# Fitting a nanobody to the acidic face of a thioredoxin domain

The site on this target, a thioredoxin domain-containing protein from Burkholderiales, poses a mixed chemical problem. It is rich in aspartate and glutamate, whose charges are costly to remove from water, yet it also presents a tryptophan, a phenylalanine, an arginine and exposed loop backbone.

Target sequence: MTAAPSSSSHDPGWQAICLCAEWCGVCREWEGVFETLSRSFPQVRFDWVDVEDEADALGELDIETFPTLLVAHGDRACFFGAVEPSSTQVSRLLDRLLADPHARRSESTEGHLLLHRLRASVLPKR

Starting nanobody (VHH): QVQLVESGGGLVQAEGSLRLSCLVSGDDFNKGRIGWYRQAPGKQREFVARINTKGRLRYADSVRGRFTISKDNSKKTLYLQMGSLQPEDTAVYYCRLDADDPYWGQGTQVTVSS

Co-folded model of the target and the binder:
């Protein structure tokens, strides 16, 4: 067992936000799997956002395909896009992002803006 | 079973107007978001406009200000009022309902001549 590093005020953290909708059958099936997956990544905060409930935070952004994942390291949106609803595929994505936290290849301006709006008005809810 | 039937397409001169309708059969009309997509020859299908379950309207940038989406819950009908039409708007227009599963209509052809 390794001790988790103590968090500090300047230590950038990881966050994975799933964007989904209650009316979507894939989303209803995926929600439990996504929650279970979070236990394999204790260094990552997992959050779930319903796009119908949080339409104001989305603004002009259109989430057409579900599930859609937004992964952040600190204030940087490292990934923003549709994903397969597969714990294996999402785990591989998270492993790749965690292994190279400073890569700029996958950064998204749209994801960055959404991240800040969600943090300001929606997260942390409850 | 949900069925979506589009109508109102046709041939129109540039700068003209058309109104598309989508009649939805079944009980799911208000159980998800509903909207319009289009597919021009040789292109991928693209988003045009949508109404979500909270009544929020969304438009593609290419049609904002020219097209208006609306619906009539009593008639279970979705509308797309298209104005200032350009040849680039030529496409098959599809109605889509996003409920438990997505449902698509058969499409209606819109052709805008110069």
């Amino acid at each position: 067992m390794t001790a988790a590093p103590s968090s500090s005020s300047h230590d950038p953290g990881w966050q994975a936000i799933c964007l989904c909708a209650e009316w979507c059958g894939v989303c209803r099936e995926w929600e439990g799997v996504f929650e279970t997956l979070s236990r394999s990544f204790p260094q990552v905060r997992f959050d779930w956002v319903d796009v119908e409930d949080e339409a104001d935070a989305l603004g002009e952004l259109d989430i057409e395909t579900f599930p859609t994942l937004l992964v952040a390291h600190g204030d940087r949106a490292c990934f923003f896009g549709a994903v397969e609803p597969s714990s294996t595929q999402v785990s591989r994505l998270l492993d790749r992002l965690l292994a190279d936290p400073h890569a700029r290849r996958s950064e998204s301006t749209e994801g960055h803006l959404l991240l800040h709006r969600l943090r300001a008005s929606v997260l942390p809810k409850r | 079973q949900v069925q979506l039937v589009e109508s109102g397409g046709g041939l129109v001169q540039a700068e003209g107007s058309l109104r598309l309708s989508c009649l939805v059969s079944g009980d799911d009309f208000n159980k998800g978001r509903i909207g319009w997509y289009r597919q021009a020859p040789g292109k991928q299908r693209e988003f045009v406009a949508r109404i979500n379950t909270k009544g929020r309207l969304r438009y593609a940038d290419s049609v904002r200000g020219r097209f208006t989406i609306s619906k009539d819950n009593s008639k279970k009908t979705l509308y797309l009022q298209m104005g200032s039409l350009q040849p680039e708007d030529t496409a098959v227009y599809y109605c889509r309902l996003d409920a438990d599963d997505p449902y698509w209509g058969q499409g209606t052809q819109v052709t805008v001549s110069s």

Residues are numbered sequentially along each chain, not by an antibody scheme. All structures and binding outcomes here are computed, and none is measured.

In the starting model, the binder's CDR2 and nearby framework face the acidic stretch: Arg50, Lys54, Arg56 and Arg64 form salt bridges with target Asp62, Asp53, Asp56 and Glu60, respectively. CDR1 and CDR3 gather around target Trp23. Each design is made from, and compared with, the best one so far, called the reference.

## Arg33Lys/Asp98Asn/Asp100Asn

According to the prediction, Arg33Lys/Asp98Asn/Asp100Asn makes the binder far worse at holding the target. In the reference, CDR1 Arg33 lies against target Trp23 and Phe66 and hydrogen-bonds to the Ile63 backbone. In CDR3, Asp98 rests on target Trp23 and Asp100 pairs with target Arg28. Lysine lacks arginine's flat guanidinium group and the asparagines lack charge, but the variant has no reliable pose to show which loss matters.

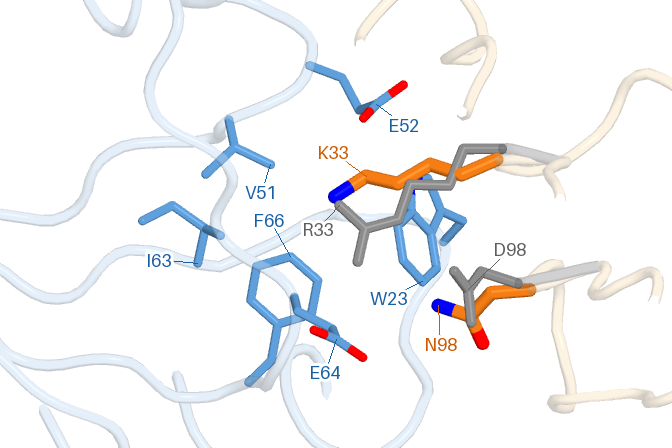
Arg33Lys and Asp98Asn overlaid on the reference pose, with old side chains gray, new ones orange and target residues, including Trp23 and Phe66, blue. Here and below, any dashes link polar atoms that lie close in one sampled model; the text goes by what most predictions agree on, which may be fewer bonds.

## Arg58Lys/Asp98Trp/Asp100Trp

In the Arg58Lys/Asp98Trp/Asp100Trp variant, the binder's predicted hold on the target is much weaker. CDR2 Arg58 originally lies against target Glu60 and Asp62 and hydrogen-bonds to the Glu60 backbone. Lysine may not reproduce that fit, and two indole rings may crowd CDR3 near target Trp23, although the variant cannot be placed with confidence.

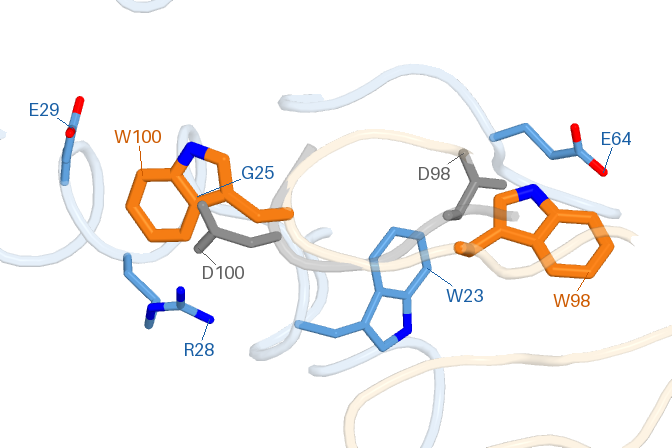
Asp98Trp and Asp100Trp with target Trp23, Gly25 and Arg28.

## Gly32Ile/Ala99Leu

Gly32Ile/Ala99Leu is expected to weaken binding. Gly32 in CDR1 and Ala99 in CDR3 only graze target Trp23. Larger hydrophobic side chains could in principle cover more of that ring, but no dependable pose emerges, which may mean the loops have little room for them.

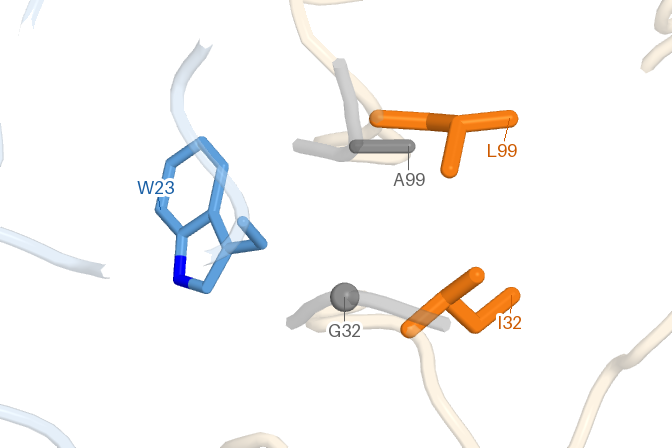
Gly32Ile and Ala99Leu beside target Trp23.

## Asn52Asp/Arg56Asn

In silico, the Asn52Asp/Arg56Asn variant's affinity improves over the reference. In CDR2, Asn56 trades the salt bridge with target Asp56 for a hydrogen bond to the target's Glu52 backbone and contact with Ala55. Binder Asp52 still rests against target Glu52, now bringing like charges together.

Elsewhere, binder Arg58 leaves target Glu60 as binder Arg64 settles against it, and binder Asp100 loses a backbone hydrogen bond to target Trp23. These mixed contacts do not clearly explain the gain. Both changes are carried forward in the new reference.

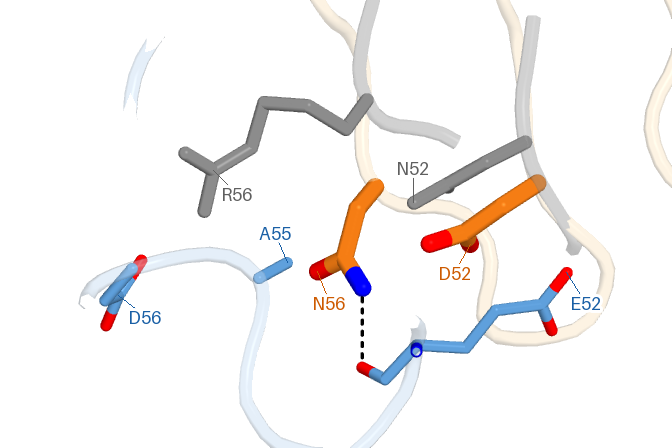
Asn52Asp and Arg56Asn with target Glu52, Ala55 and Asp56.

## Arg33Glu/Tyr59Asn/Asp98Tyr

The prediction is that Arg33Glu/Tyr59Asn/Asp98Tyr leaves the binder far less able to hold the target. Binder Tyr59 only brushes target Glu60, whereas binder Arg33 and Asp98 both lie on target Trp23. The new contacts are uncertain, but a glutamate side chain cannot donate arginine's hydrogen bond and may be repelled by this acidic surface.

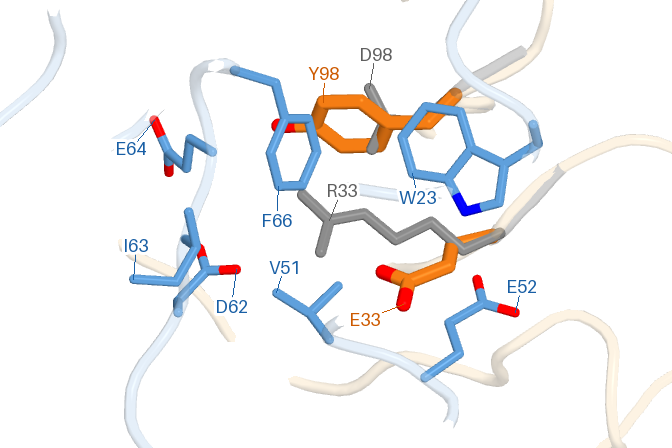
Arg33Glu and Asp98Tyr overlaid on the reference pose near target Trp23, Ile63 and Glu64.

## Arg33His/Thr53Ser

With Arg33His/Thr53Ser, the binder's modelled grip is much weaker. Serine keeps the hydroxyl that CDR2 Thr53 offers to target Glu52. Histidine, however, is shorter than arginine and mostly neutral, so it may fail to reach the target's Ile63 backbone. No reliable pose is available to test this reading.

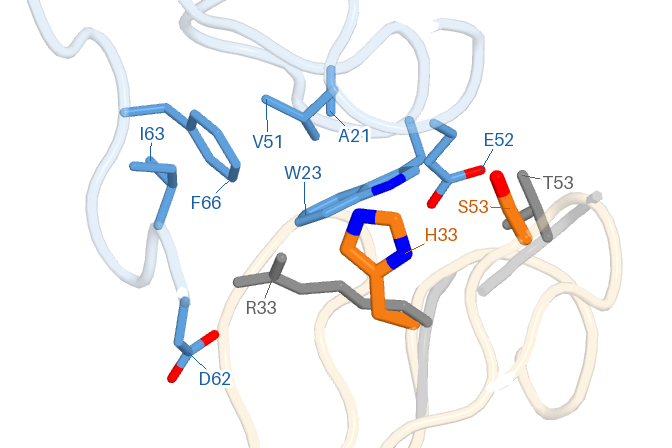
Arg33His and Thr53Ser overlaid on the reference pose near target Trp23, Glu52 and Phe66.

## Asn30Gly/Arg58Thr

Asn30Gly/Arg58Thr is expected to weaken binding greatly. CDR1 Asn30 has no steady partner, but in this reference binder Arg58 hydrogen-bonds to the backbone of target Val51 and Leu61 and lies against target Leu58. Threonine is probably too short for those contacts, and glycine may loosen CDR1. The variant's placement is unresolved.

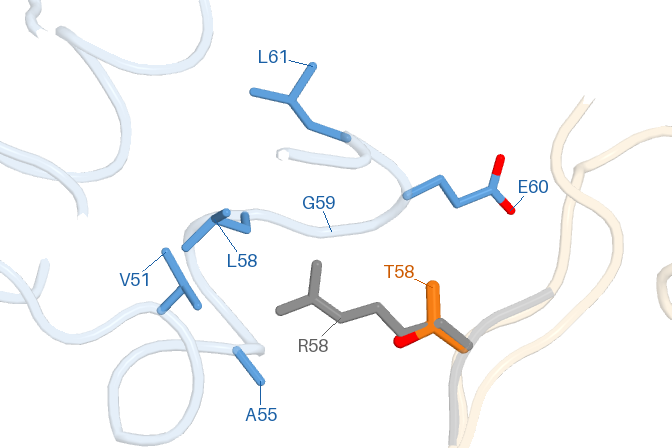
Arg58Thr overlaid on the reference pose near target Val51, Leu58 and Leu61.

## Ala99Ser/Asp100Gly

The computed affinity of Ala99Ser/Asp100Gly falls far below that of the reference. Binder Ala99 lightly touches target Trp23 and Cys24, while binder Asp100 bonds to the target's Gly25 backbone and Arg28. Added polarity and flexibility may unsettle CDR3, though the model gives no trustworthy view of the altered interface.

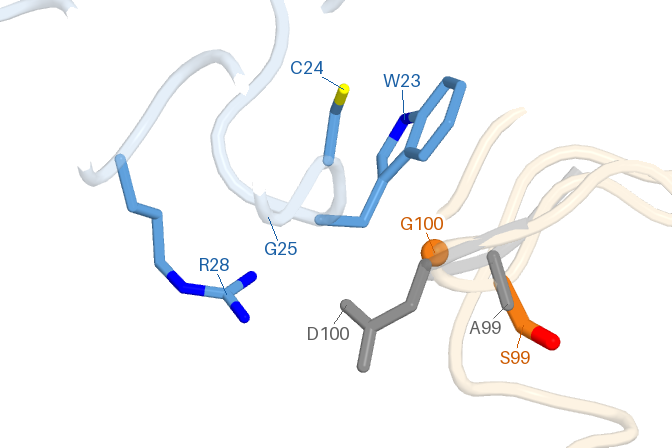
Ala99Ser and Asp100Gly overlaid on the reference pose near target Trp23, Gly25 and Arg28.

## Lys31Ile/Arg50Tyr/Asp100Glu

According to the prediction, Lys31Ile/Arg50Tyr/Asp100Glu makes the binder worse at holding the target. In CDR2, Tyr50 only skims target Asp62, where arginine forms a salt bridge. Binder Glu100 keeps the pairing with target Arg28 but loses the hydrogen bond to Gly25. CDR1 Ile31, like lysine, hardly meets target Trp23. Either lost polar contact could account for the decline.

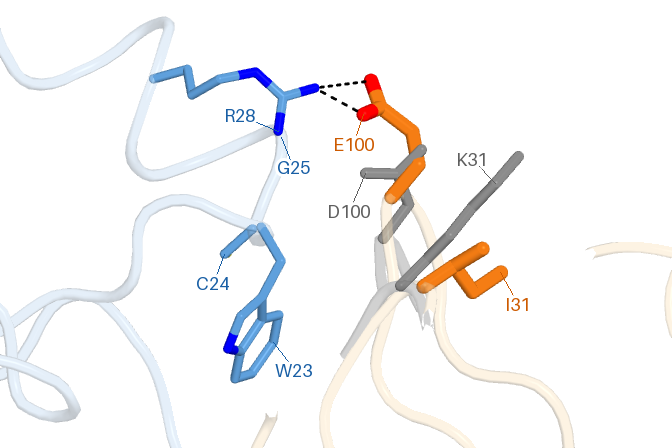
Lys31Ile and Asp100Glu with target Trp23, Gly25 and Arg28.

## Lys31Ser/Lys54Asn/Ala99Tyr

In the Lys31Ser/Lys54Asn/Ala99Tyr variant, the predicted hold is far weaker. CDR2 Lys54 lies along target Glu52 and pairs with Asp53, a salt bridge that asparagine cannot make. Removing two lysines may reduce attraction to the acidic site, and tyrosine may crowd target Trp23. No convincing pose separates these possibilities.

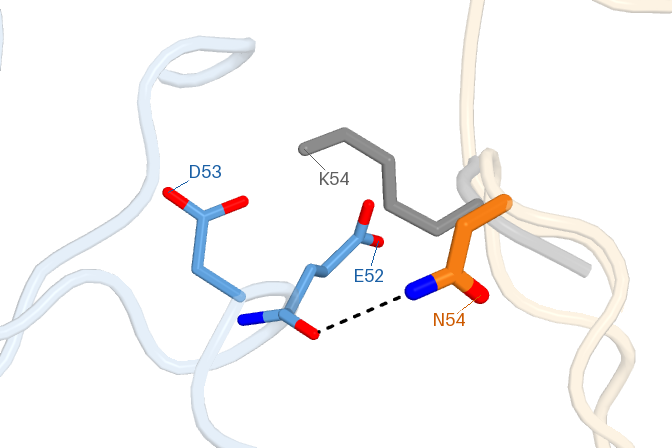
Lys54Asn with target Glu52 and Asp53.

## Gly32Asn/Arg58Phe

Gly32Asn/Arg58Phe is expected to impair binding severely. Phenylalanine could in principle rest on target Leu58 as binder Arg58 does, but its ring cannot donate hydrogen bonds to the target backbone. Binder Asn32 also adds bulk near target Trp23. The variant's actual contacts remain undefined.

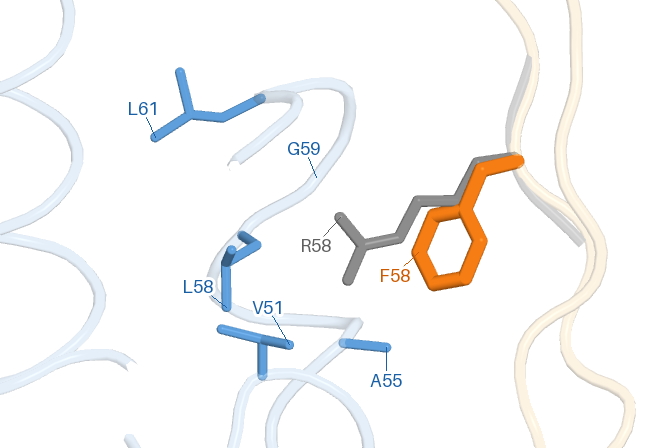
Arg58Phe overlaid on the reference pose near target Val51, Leu58 and Leu61.

## Thr53Lys/Arg58Thr/Asp98Ile

In silico, the affinity of Thr53Lys/Arg58Thr/Asp98Ile declines sharply relative to the reference. The changes remove a hydroxyl directed at target Glu52, an arginine that reaches the target backbone and a carboxylate beside target Trp23. Lysine might seem suited to a neighboring glutamate, but the combination yields no credible pose.

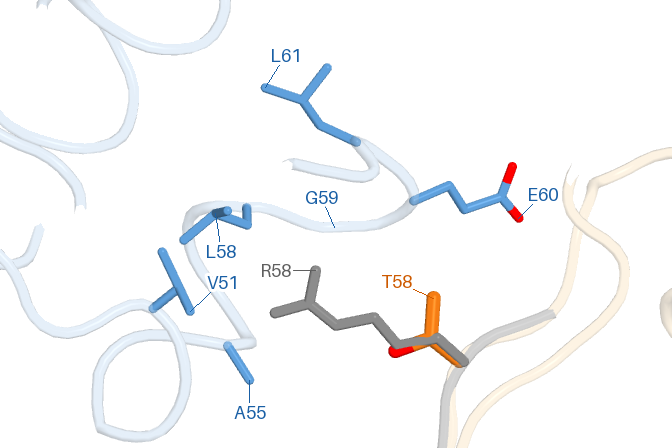
Arg58Thr overlaid on the reference pose near target Leu58, Glu60 and Leu61.

## Gly32Glu/Asp52Gln/Asp100Arg

As modelled, Gly32Glu/Asp52Gln/Asp100Arg makes the binder much poorer at holding the target. Glutamine removes the like charge beside target Glu52, but binder Arg100 could create a new repulsion with target Arg28. Binder Glu32 adds bulk and charge near target Trp23. With the pose uncertain, these effects cannot be weighed.

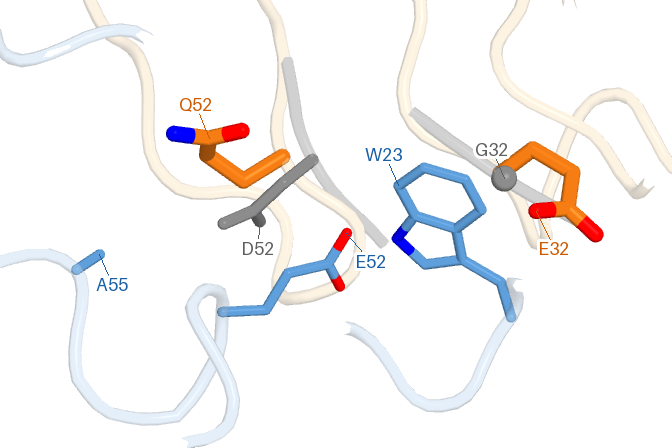
Gly32Glu and Asp52Gln overlaid on the reference pose near target Trp23, Glu52 and Ala55.

## Arg96Ile/Ala99Leu

In the Arg96Ile/Ala99Leu variant, the computed hold on the target is much weaker. Both CDR3 residues make only glancing contact in the reference, Arg96 with target Glu64 and Ala99 with target Trp23 and Cys24. Such contacts do not explain so large a loss, and the variant docks unreliably. Altered loop shape or charge may be responsible.

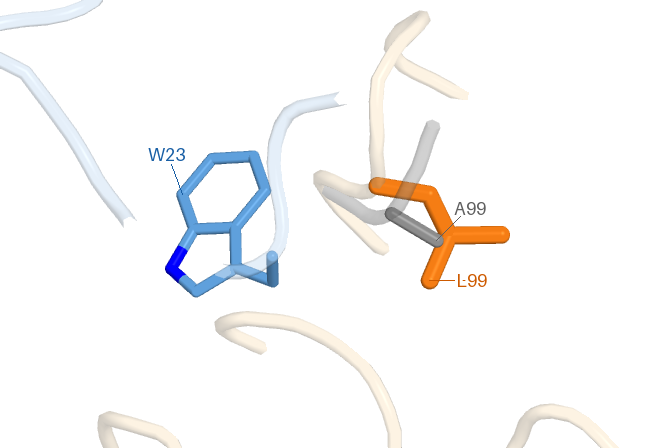
Ala99Leu overlaid on the reference pose beside target Trp23.

## Arg33Asn/Lys54Arg/Arg58Asn

Arg33Asn/Lys54Arg/Arg58Asn is expected to weaken binding drastically. The positive charge facing target Asp53 remains, but two arginines that bond to the target backbone become short, neutral amides. Asparagine can also donate hydrogen bonds, so reach or charge may matter here, although no firm pose confirms it.

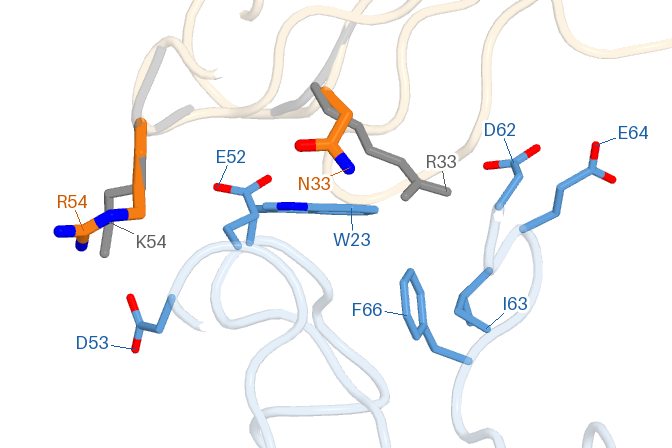
Arg33Asn and Lys54Arg overlaid on the reference pose near target Trp23, Asp53 and Ile63.

## Arg33Lys/Arg96Leu

The modelled affinity of Arg33Lys/Arg96Leu drops far below that of the reference. Lysine preserves charge but probably fits less well against target Trp23 and Phe66, while leucine removes a positive charge near target Glu64. The variant has no settled placement, and neither change can be singled out.

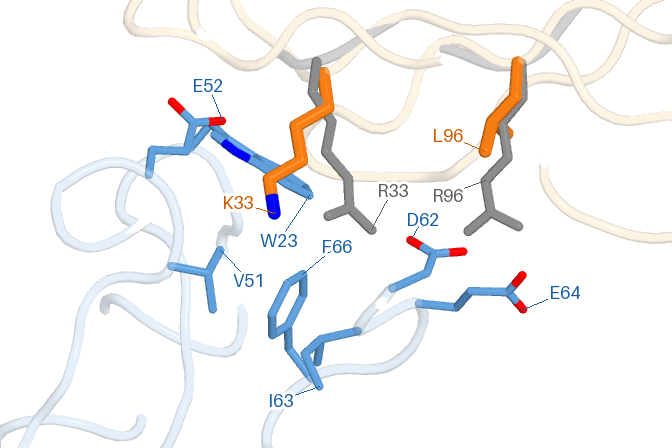
Arg33Lys and Arg96Leu overlaid on the reference pose near target Trp23, Glu64 and Phe66.

## Arg58Leu/Asp100Asn

According to the prediction, Arg58Leu/Asp100Asn makes the binder far worse at holding the target. Leucine's side chain cannot hydrogen-bond to target Val51 and Leu61, and asparagine cannot form the salt bridge with target Arg28. These losses may go uncompensated, but the new interface is too uncertain to tell.

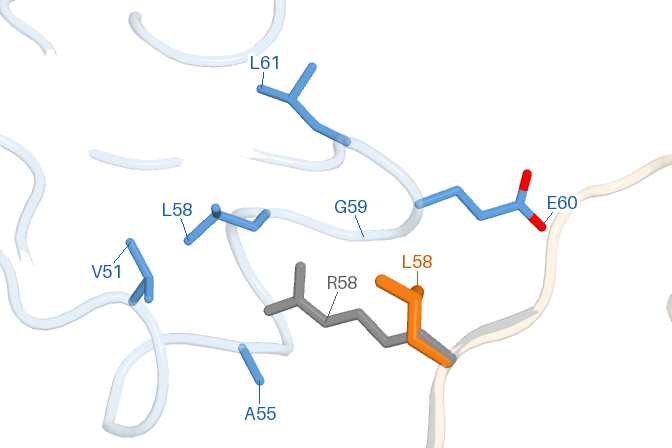
Arg58Leu overlaid on the reference pose near target Val51, Leu58 and Leu61.

## Thr53Ser/Asp100Tyr

In the Thr53Ser/Asp100Tyr variant, the binder's predicted hold on the target is stronger. CDR3 Tyr100 gives up the salt bridge with target Arg28. It instead lies against target Gly25, hydrogen-bonds to Glu29 and makes backbone-to-backbone hydrogen bonds with Trp23 and Gly25. Binder Arg96 also engages target Glu64, through a salt bridge and a hydrogen bond to its backbone.

Binder Ser53 keeps the hydrogen bonds to target Glu52 but loses threonine's packing, and binder Asn56 and Arg64 no longer lean on target Ala55 and Glu60. A closer CDR3 fit plausibly outweighs these losses, though neither change is tested alone. Both enter the new reference.

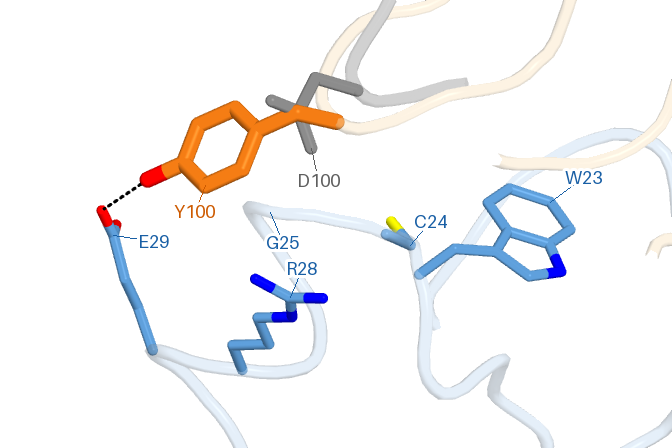
Asp100Tyr with target Trp23, Gly25, Arg28 and Glu29.

## Asn56Arg/Asp98Glu/Pro102Asp

Asn56Arg/Asp98Glu/Pro102Asp is expected to improve binding. Binder Asn56 has no steady partner in the reference, and the restored arginine lies against target Ala55 and pairs with target Asp56. In CDR3, Glu98 rests on target Trp23 as aspartate does, while position 102 makes no lasting contact before or after.

Binder Arg33 gains a hydrogen bond to the backbone of target Glu64. Binder Arg58 gains packing and a salt bridge with target Asp62, which framework Tyr37 and Phe47 release, and binder Asp61 no longer sits close to the like charge of target Glu60. Better charge pairing may explain the gain, and all three changes are kept.

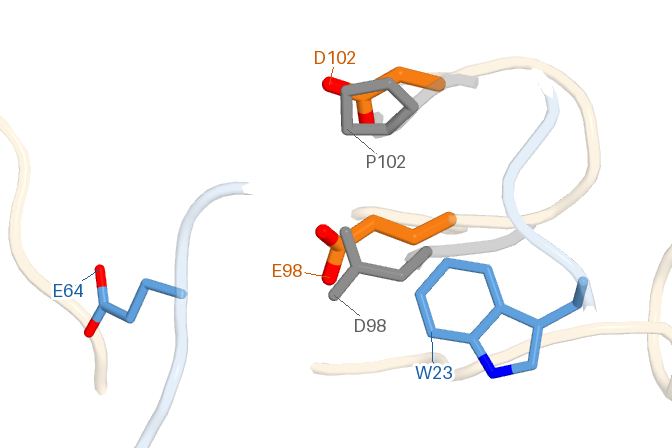
Asp98Glu and Pro102Asp with target Trp23 and Glu64.

## The resulting design

The best design overall is Asn52Asp/Thr53Ser/Asp98Glu/Asp100Tyr/Pro102Asp, with position 56 back at its original arginine. It is predicted to bind far better than the starting nanobody, and its interface is modelled with confidence.

Final sequence: QVQLVESGGGLVQAEGSLRLSCLVSGDDFNKGRIGWYRQAPGKQREFVARIDSKGRLRYADSVRGRFTISKDNSKKTLYLQMGSLQPEDTAVYYCRLEAYDDYWGQGTQVTVSS

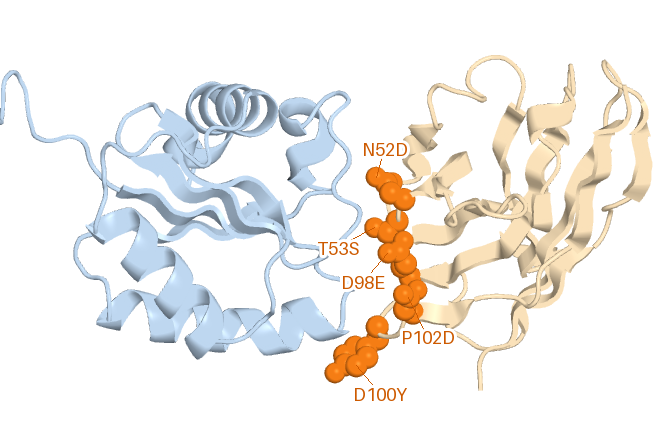
The final complex, with the target pale blue, the binder pale orange and side chains that differ from the start as orange spheres.

## What this target wants from a binder

The predictions favor arginine at binder positions 33 and 58. Arg33 spans target Trp23, Phe66 and the backbone of Ile63 and Glu64, while Arg58 ends up bonded to target Asp62 and the backbone of Gly59 and Glu60. Every design replacing either, even with lysine, is predicted to fare far worse, although each carries other changes too. Binder Arg50, Lys54, Arg56 and Arg64 meet the surrounding carboxylates, with asparagine also tolerated at 56.

Positive charge is only part of the pattern, since the favored design also gains acids at binder positions 52 and 102, for reasons the contacts do not reveal. The models favor a small hydroxyl side chain at 53 for target Glu52, an acidic one at 98 beside target Trp23, and tyrosine at 100, lying on target Gly25 and Arg28 and reaching Glu29. A salt bridge to Arg28 appears dispensable.

The predictions argue against shortening or neutralizing Arg33 and Arg58, placing bulky hydrophobic residues at 98, or enlarging binder Gly32 and Ala99. Because all changes are made in combination, these preferences are inferences from recurring patterns.